Client: Which surface of the target does this binder cover?

Consultant: A mostly helical face of an ECF-subfamily RNA polymerase sigma-24 subunit from Caldicellulosiruptor. The 76-residue minibinder lays its strands across aromatic and aliphatic side chains bordered by charged ones. All structures and binding outcomes here are computed, not measured.

Client: The target sequence is: MDERELVERAKKDKKYFGILYEMYFEKIYTYIYYRTFNHPITEDLTSETFMKVLKSLDKFKWKDGGSFSAWIFRIAQNVVNDYYRYKKDFVDIEKISDTSWFKNPEEILLDKVDKDIIKIALKKLTKDQQEVVILRYGANMKFHEIAKVKNKSDVAVRALFFRAMHSLKEMLLKEVHESE

The starting binder, our first reference, is: MERLVVQVDDERLVVEADDRERTYEIERGLLKIQKADENVYMIELVGQGHFLVFRDGDRFSTIEVGTKHTLRVRPA

Would Gly49→Lys hurt the binder's grip?

Consultant: Yes, it is predicted to weaken binding. Binder Gly49, on strand 6, has no stable target contact, and the variant cannot be placed reliably, so contacts do not explain the loss.

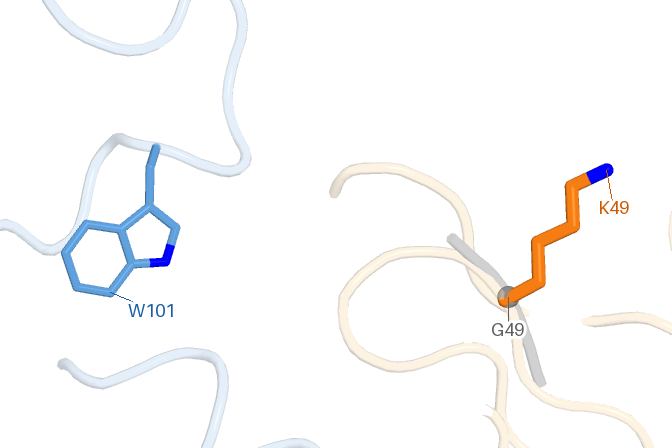
Gly49→Lys beside target Trp101, with the old side chain gray, the new one orange and the target blue. These views use one predicted model apiece and draw its polar contacts as dashes; some don't hold up in repeat predictions, and the text doesn't count them.

Client: Is binding lower or higher after Met42→Leu/Gln48→Trp?

Consultant: Lower, by prediction. Binder Met42 on strand 5 rests against target Phe50 and Met51, while binder Gln48 has no lasting contact. The variant's placement is uncertain. Branched leucine may fit less well than flexible methionine, but either change could be responsible.

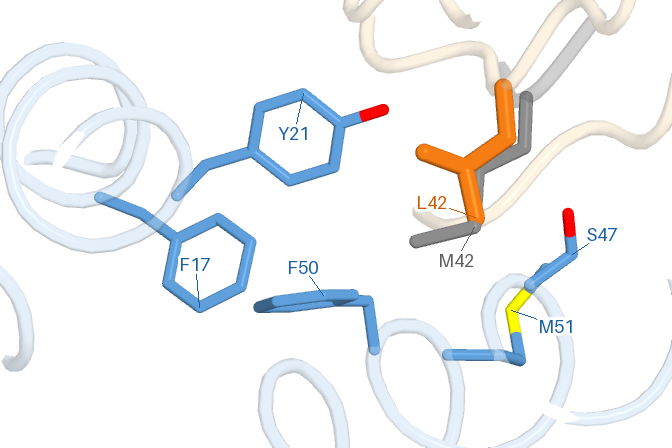
Met42→Leu among target Phe17, Tyr21, Ser47, Phe50 and Met51.

Client: If the binder carried Glu44→Arg, would binding get stronger?

Consultant: Yes, predicted binding strengthens, and this becomes the reference. On strand 5, the glutamate sits near the target's acidic Glu43 and Asp44, whereas arginine forms a salt bridge with Asp44. The binder shifts, its Lys32 losing a bridge to that aspartate and its His50 gaining a hydrogen bond to target Tyr21. Relief of charge repulsion is a likely reason for the gain.

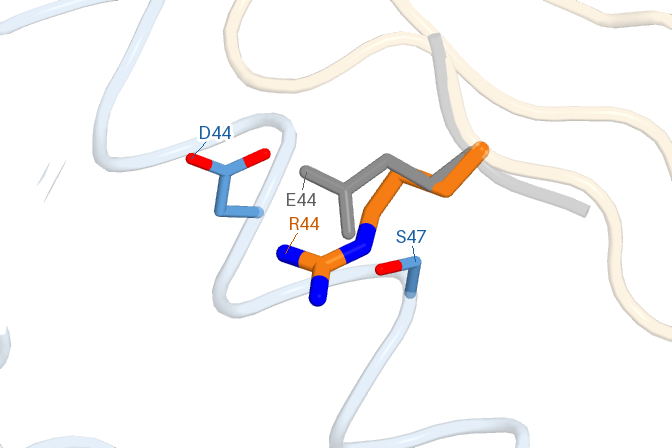
Glu44→Arg near target Asp44 and Ser47, with the old binder overlaid on the new pose.

Client: If Leu45→Arg/Phe54→Trp were made, would binding suffer?

Consultant: Yes, predicted binding suffers badly. Binder Leu45 only grazes target Asp44, while binder Phe54 on strand 6 lies against target Lys14, Lys15 and Gly18. Tryptophan may be too bulky there, but no dependable pose emerges and neither change is isolated.

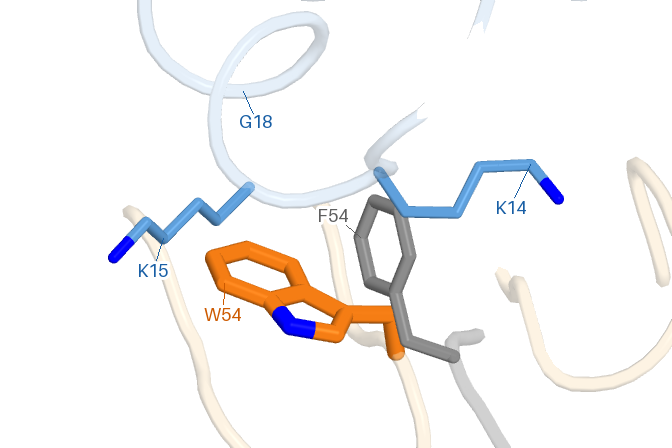
Phe54→Trp beside target Lys14, Lys15 and Gly18.

Client: Does Arg44→Lys favor or disfavor binding?

Consultant: Neither: the prediction is about the same, and arginine stays. Lysine still touches target Asp44 but lacks the salt bridge, suggesting that the bridge is dispensable.

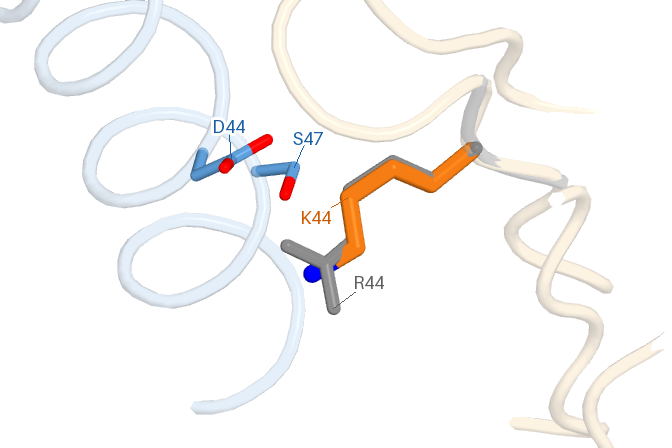
Arg44→Lys near target Asp44 and Ser47.

Client: How does Arg44→Asn/Phe54→Ala alter recognition of the target?

Consultant: Modelled recognition is essentially unchanged, so the reference stands. Asparagine hydrogen-bonds to target Glu43, and in a shifted pose binder Lys32 regains its bridge to target Asp44. Alanine keeps only a glancing contact with target Lys15. The ring seems unnecessary, though the changes could offset each other.

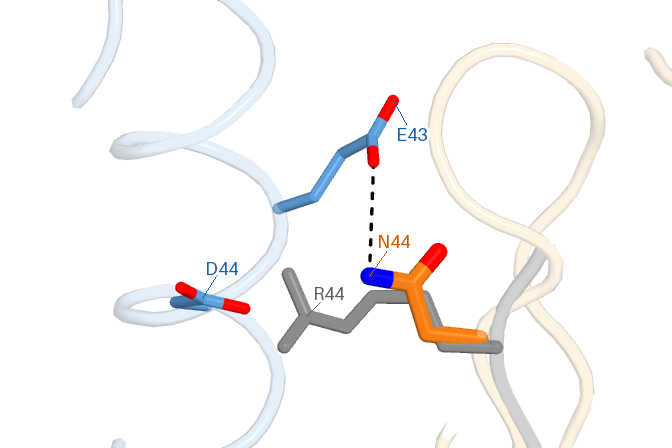
Arg44→Asn near target Glu43 and Asp44, with the old binder overlaid on the new pose.

Client: Would Arg44→Ile hurt the grip?

Consultant: No, binding is expected to hold steady, and arginine is kept. Isoleucine leans on target Glu43, and binder Lys32 again pairs with target Asp44. Since an uncharged residue serves as well, the earlier gain probably comes mainly from removing glutamate.

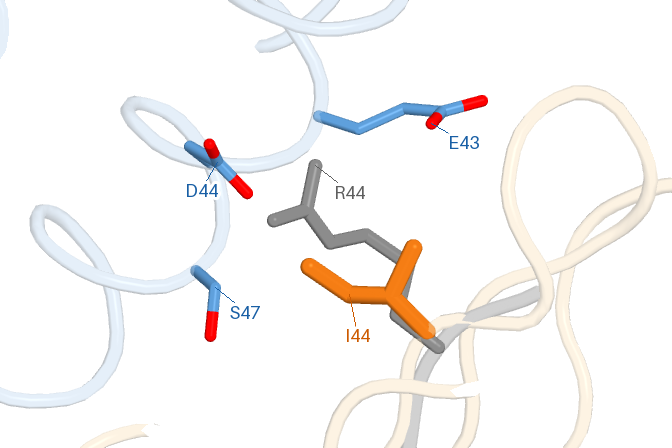
Arg44→Ile near target Glu43, Asp44 and Ser47, with the old binder overlaid on the new pose.

Client: Is binding lower or higher after Gly49→Arg?

Consultant: Lower, as computed. The glycine brushes target Glu43, while arginine finds no steady partner. The binder shifts, gaining contacts with Glu43 but losing some with target Lys14, Asp44 and Leu54. Given the lysine result, this position may not accommodate long, basic side chains.

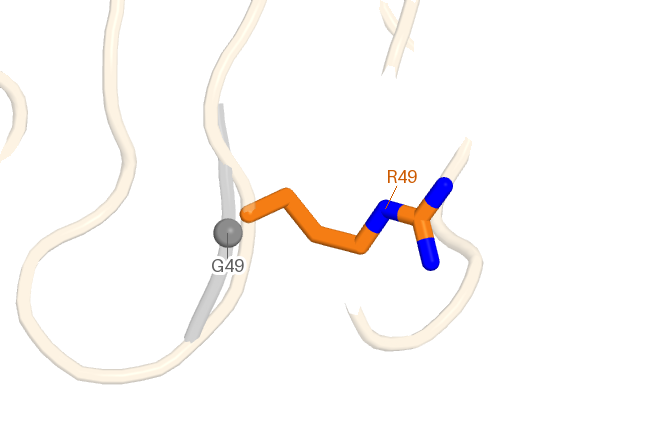
Gly49→Arg, with the old binder overlaid on the new pose and no target residue near enough to draw.

Client: With Met42→Glu/Gly49→Lys, would binding get stronger?

Consultant: No, predicted binding weakens greatly, with no trustworthy pose. Binder Met42 nestles against target Ser47, Phe50 and Met51, a largely nonpolar patch where burying a charge is probably costly. However, Gly49→Lys is unfavorable alone in the starting binder, so both may contribute.

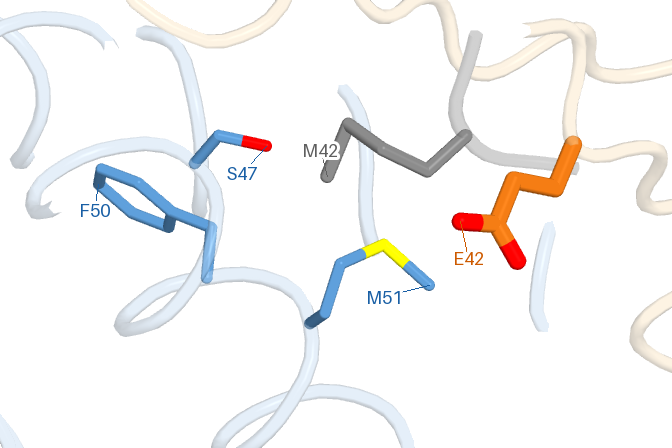
Met42→Glu beside target Ser47, Phe50 and Met51.

Client: Would binding suffer with Gln34→Asn?

Consultant: Yes, it is predicted to suffer. On strand 4, the shorter amide keeps glutamine's contact with target Met51 and adds a hydrogen bond to target Lys55. The contacts leave the loss unexplained.

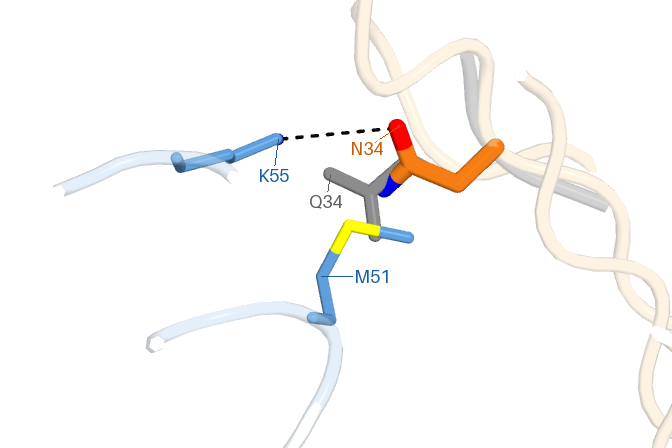
Gln34→Asn beside target Met51 and Lys55.

Client: Comment on whether His50→Ile/Val65→Leu favors or disfavors binding.

Consultant: It disfavors predicted binding. Binder His50 on strand 6 hydrogen-bonds to target Tyr21 and touches Ser47; isoleucine instead meets target Phe25, Glu43 and Trp101. On strand 7, leucine keeps valine's contacts with target Tyr21 and Phe25 and adds Glu22. The binder moves, and its Met42 leaves target Phe50. That rearrangement may be the cost, but neither change can be singled out.

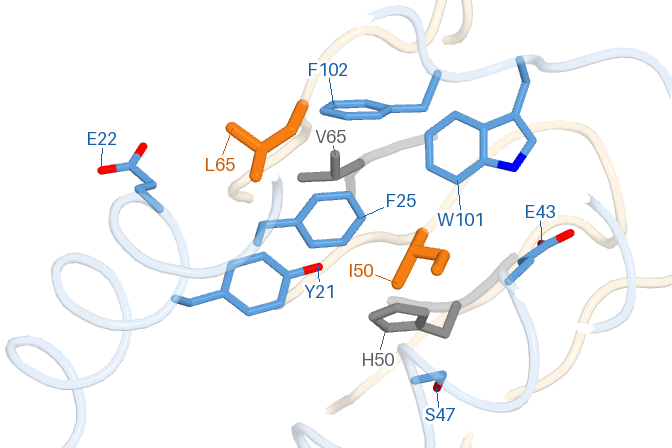
His50→Ile/Val65→Leu among target Tyr21, Glu22, Phe25, Glu43, Ser47 and Trp101.

Client: How does Ala36→Leu alter recognition?

Consultant: Modelled recognition worsens. From strand 4, both side chains touch target Met51 and Leu54. With leucine, however, binder Gln34, Met42 and Arg44 lose their packing against target Met51, Phe50 and Asp44, respectively. The extra bulk may prop the surfaces apart.

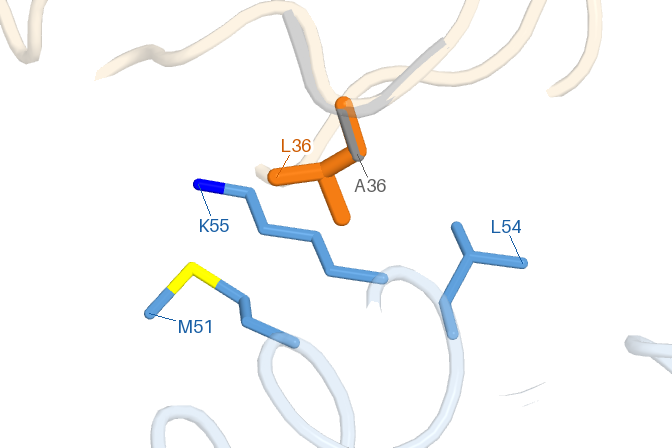
Ala36→Leu near target Met51, Leu54 and Lys55, with the old binder overlaid on the new pose.

Client: Would Ala36→Ser hurt the grip?

Consultant: Yes, predicted binding falls sharply, and no clear bound arrangement emerges. Alanine's methyl suits target Met51 and Leu54, whereas a hydroxyl there may give up water without finding a hydrogen-bond partner.

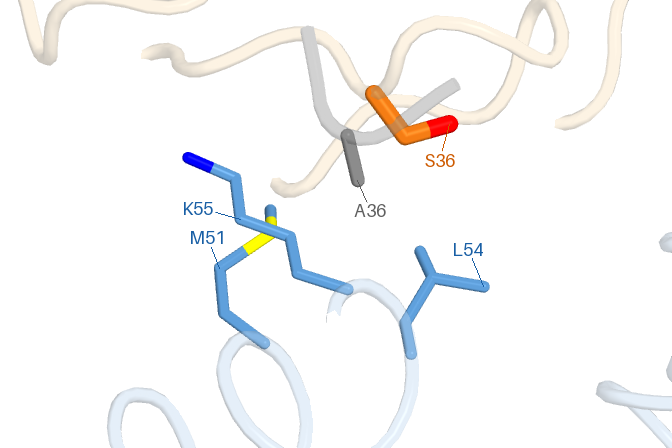
Ala36→Ser near target Met51, Leu54 and Lys55.

Client: Is binding lower or higher after Lys35→Leu/Leu52→Trp?

Consultant: Much lower, by prediction. Binder Lys35 only skims target Lys55, but binder Leu52 on strand 6 sits against target Phe17 and Tyr21. Tryptophan could crowd those rings, although paired changes and an unreliable pose leave that uncertain.

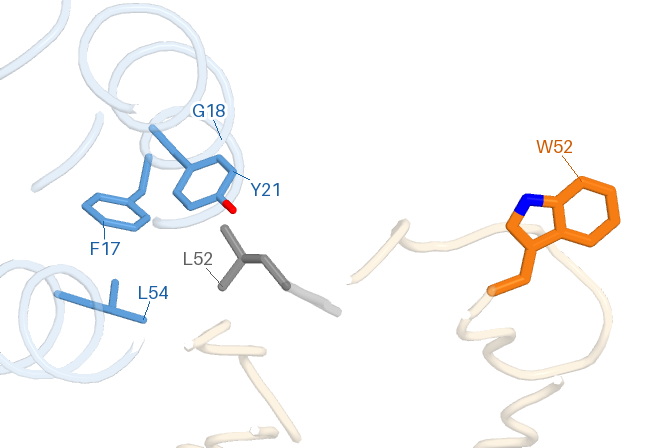
Leu52→Trp among target Phe17, Gly18, Tyr21 and Leu54, with the variant overlaid on the earlier pose.

Client: If the binder carried Val46→Asp/Phe54→Leu, would binding get stronger?

Consultant: Yes, computed binding strengthens, and both join Arg44 in the reference. Binder Leu54 keeps the ring's contacts with target Lys14 and Lys15, though not Gly18. In a binder loop, Val46 grazes target Asp44, while its replacement lies near the like-charged target Glu43. The pose shifts, bringing binder Gly47 and His50 onto Glu43. This reseating may outweigh the repulsion, but neither change can take sole credit.

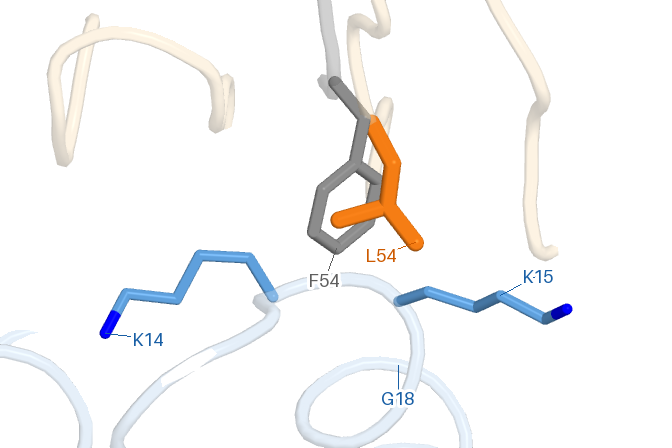
Phe54→Leu beside target Lys14, Lys15 and Gly18.

Client: If Val65→Trp were made, would binding suffer?

Consultant: Yes, severely, according to the prediction. Valine fits against target Tyr21 and Phe25. Tryptophan keeps Phe25 but trades Tyr21 for Glu26, and binder Leu54 loses target Lys14. The large ring probably cannot occupy valine's seat.

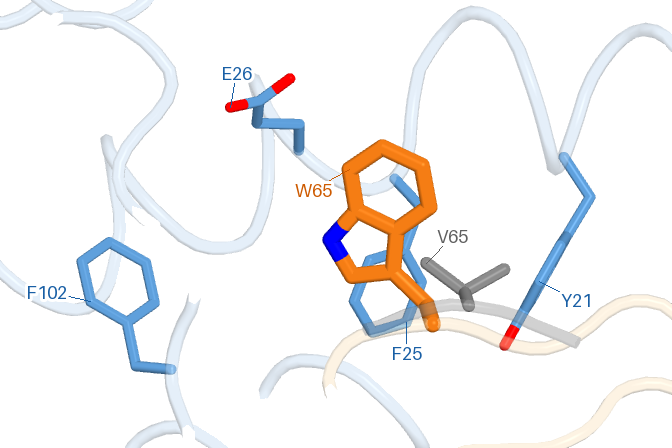
Val65→Trp among target Tyr21, Phe25, Glu26 and Phe102.

Client: Does Gly66→Arg favor or disfavor binding?

Consultant: It favors predicted binding and is carried forward. This loop glycine scarcely reaches target Trp101. Arginine lies along target Phe25, Glu26, Tyr29 and Phe102, forms salt bridges with Glu26 and Glu107, and hydrogen-bonds to Phe102's backbone. Binder Gly47 and Lys68 also engage Phe102. A long side chain with a positive tip plausibly suits this mix of rings and acids.

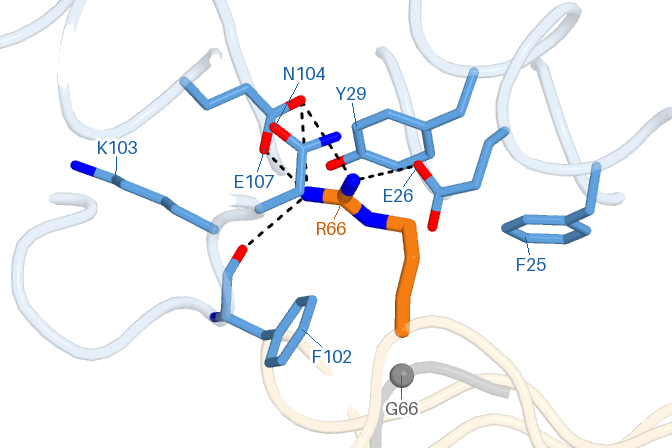
Gly66→Arg among target Phe25, Glu26, Tyr29, Phe102 and Glu107.

Client: Which design is best overall?

Consultant: The one carrying Glu44→Arg/Val46→Asp/Phe54→Leu/Gly66→Arg. It is predicted to bind far better than the start, with a confidently modelled interface.

Its sequence is: MERLVVQVDDERLVVEADDRERTYEIERGLLKIQKADENVYMIRLDGQGHFLVLRDGDRFSTIEVRTKHTLRVRPA

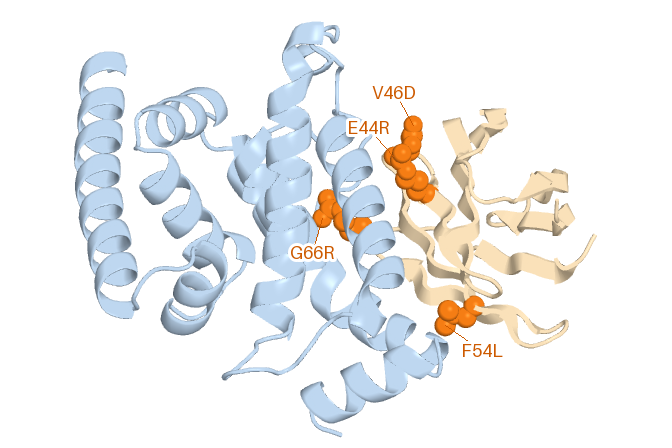
The final complex, with the target pale blue, the binder pale orange and the side chains that differ from the start as orange spheres.

Client: What does this target want from a binder?

Consultant: The predictions favor a closely fitted nonpolar center: binder Ala36 against target Met51, Met42 against target Phe17, Phe50 and Met51, Leu52 against target Phe17 and Tyr21, and Val65 against target Tyr21 and Phe25. Around it, they favor keeping binder Gln34, Gly49 and, less certainly, His50.

They also favor arginine at binder position 66, reaching the target's rings and acids, and a nonacidic residue at 44, where arginine, lysine and isoleucine fare alike. Binder Asp46 and Leu54 are supported only as a pair.

They argue against bulk or polarity at binder position 36, long basic residues at 49 and tryptophan at 65. Replacing Met42 or putting tryptophan at 52 or 54 also looks risky, though that evidence comes only from combined changes.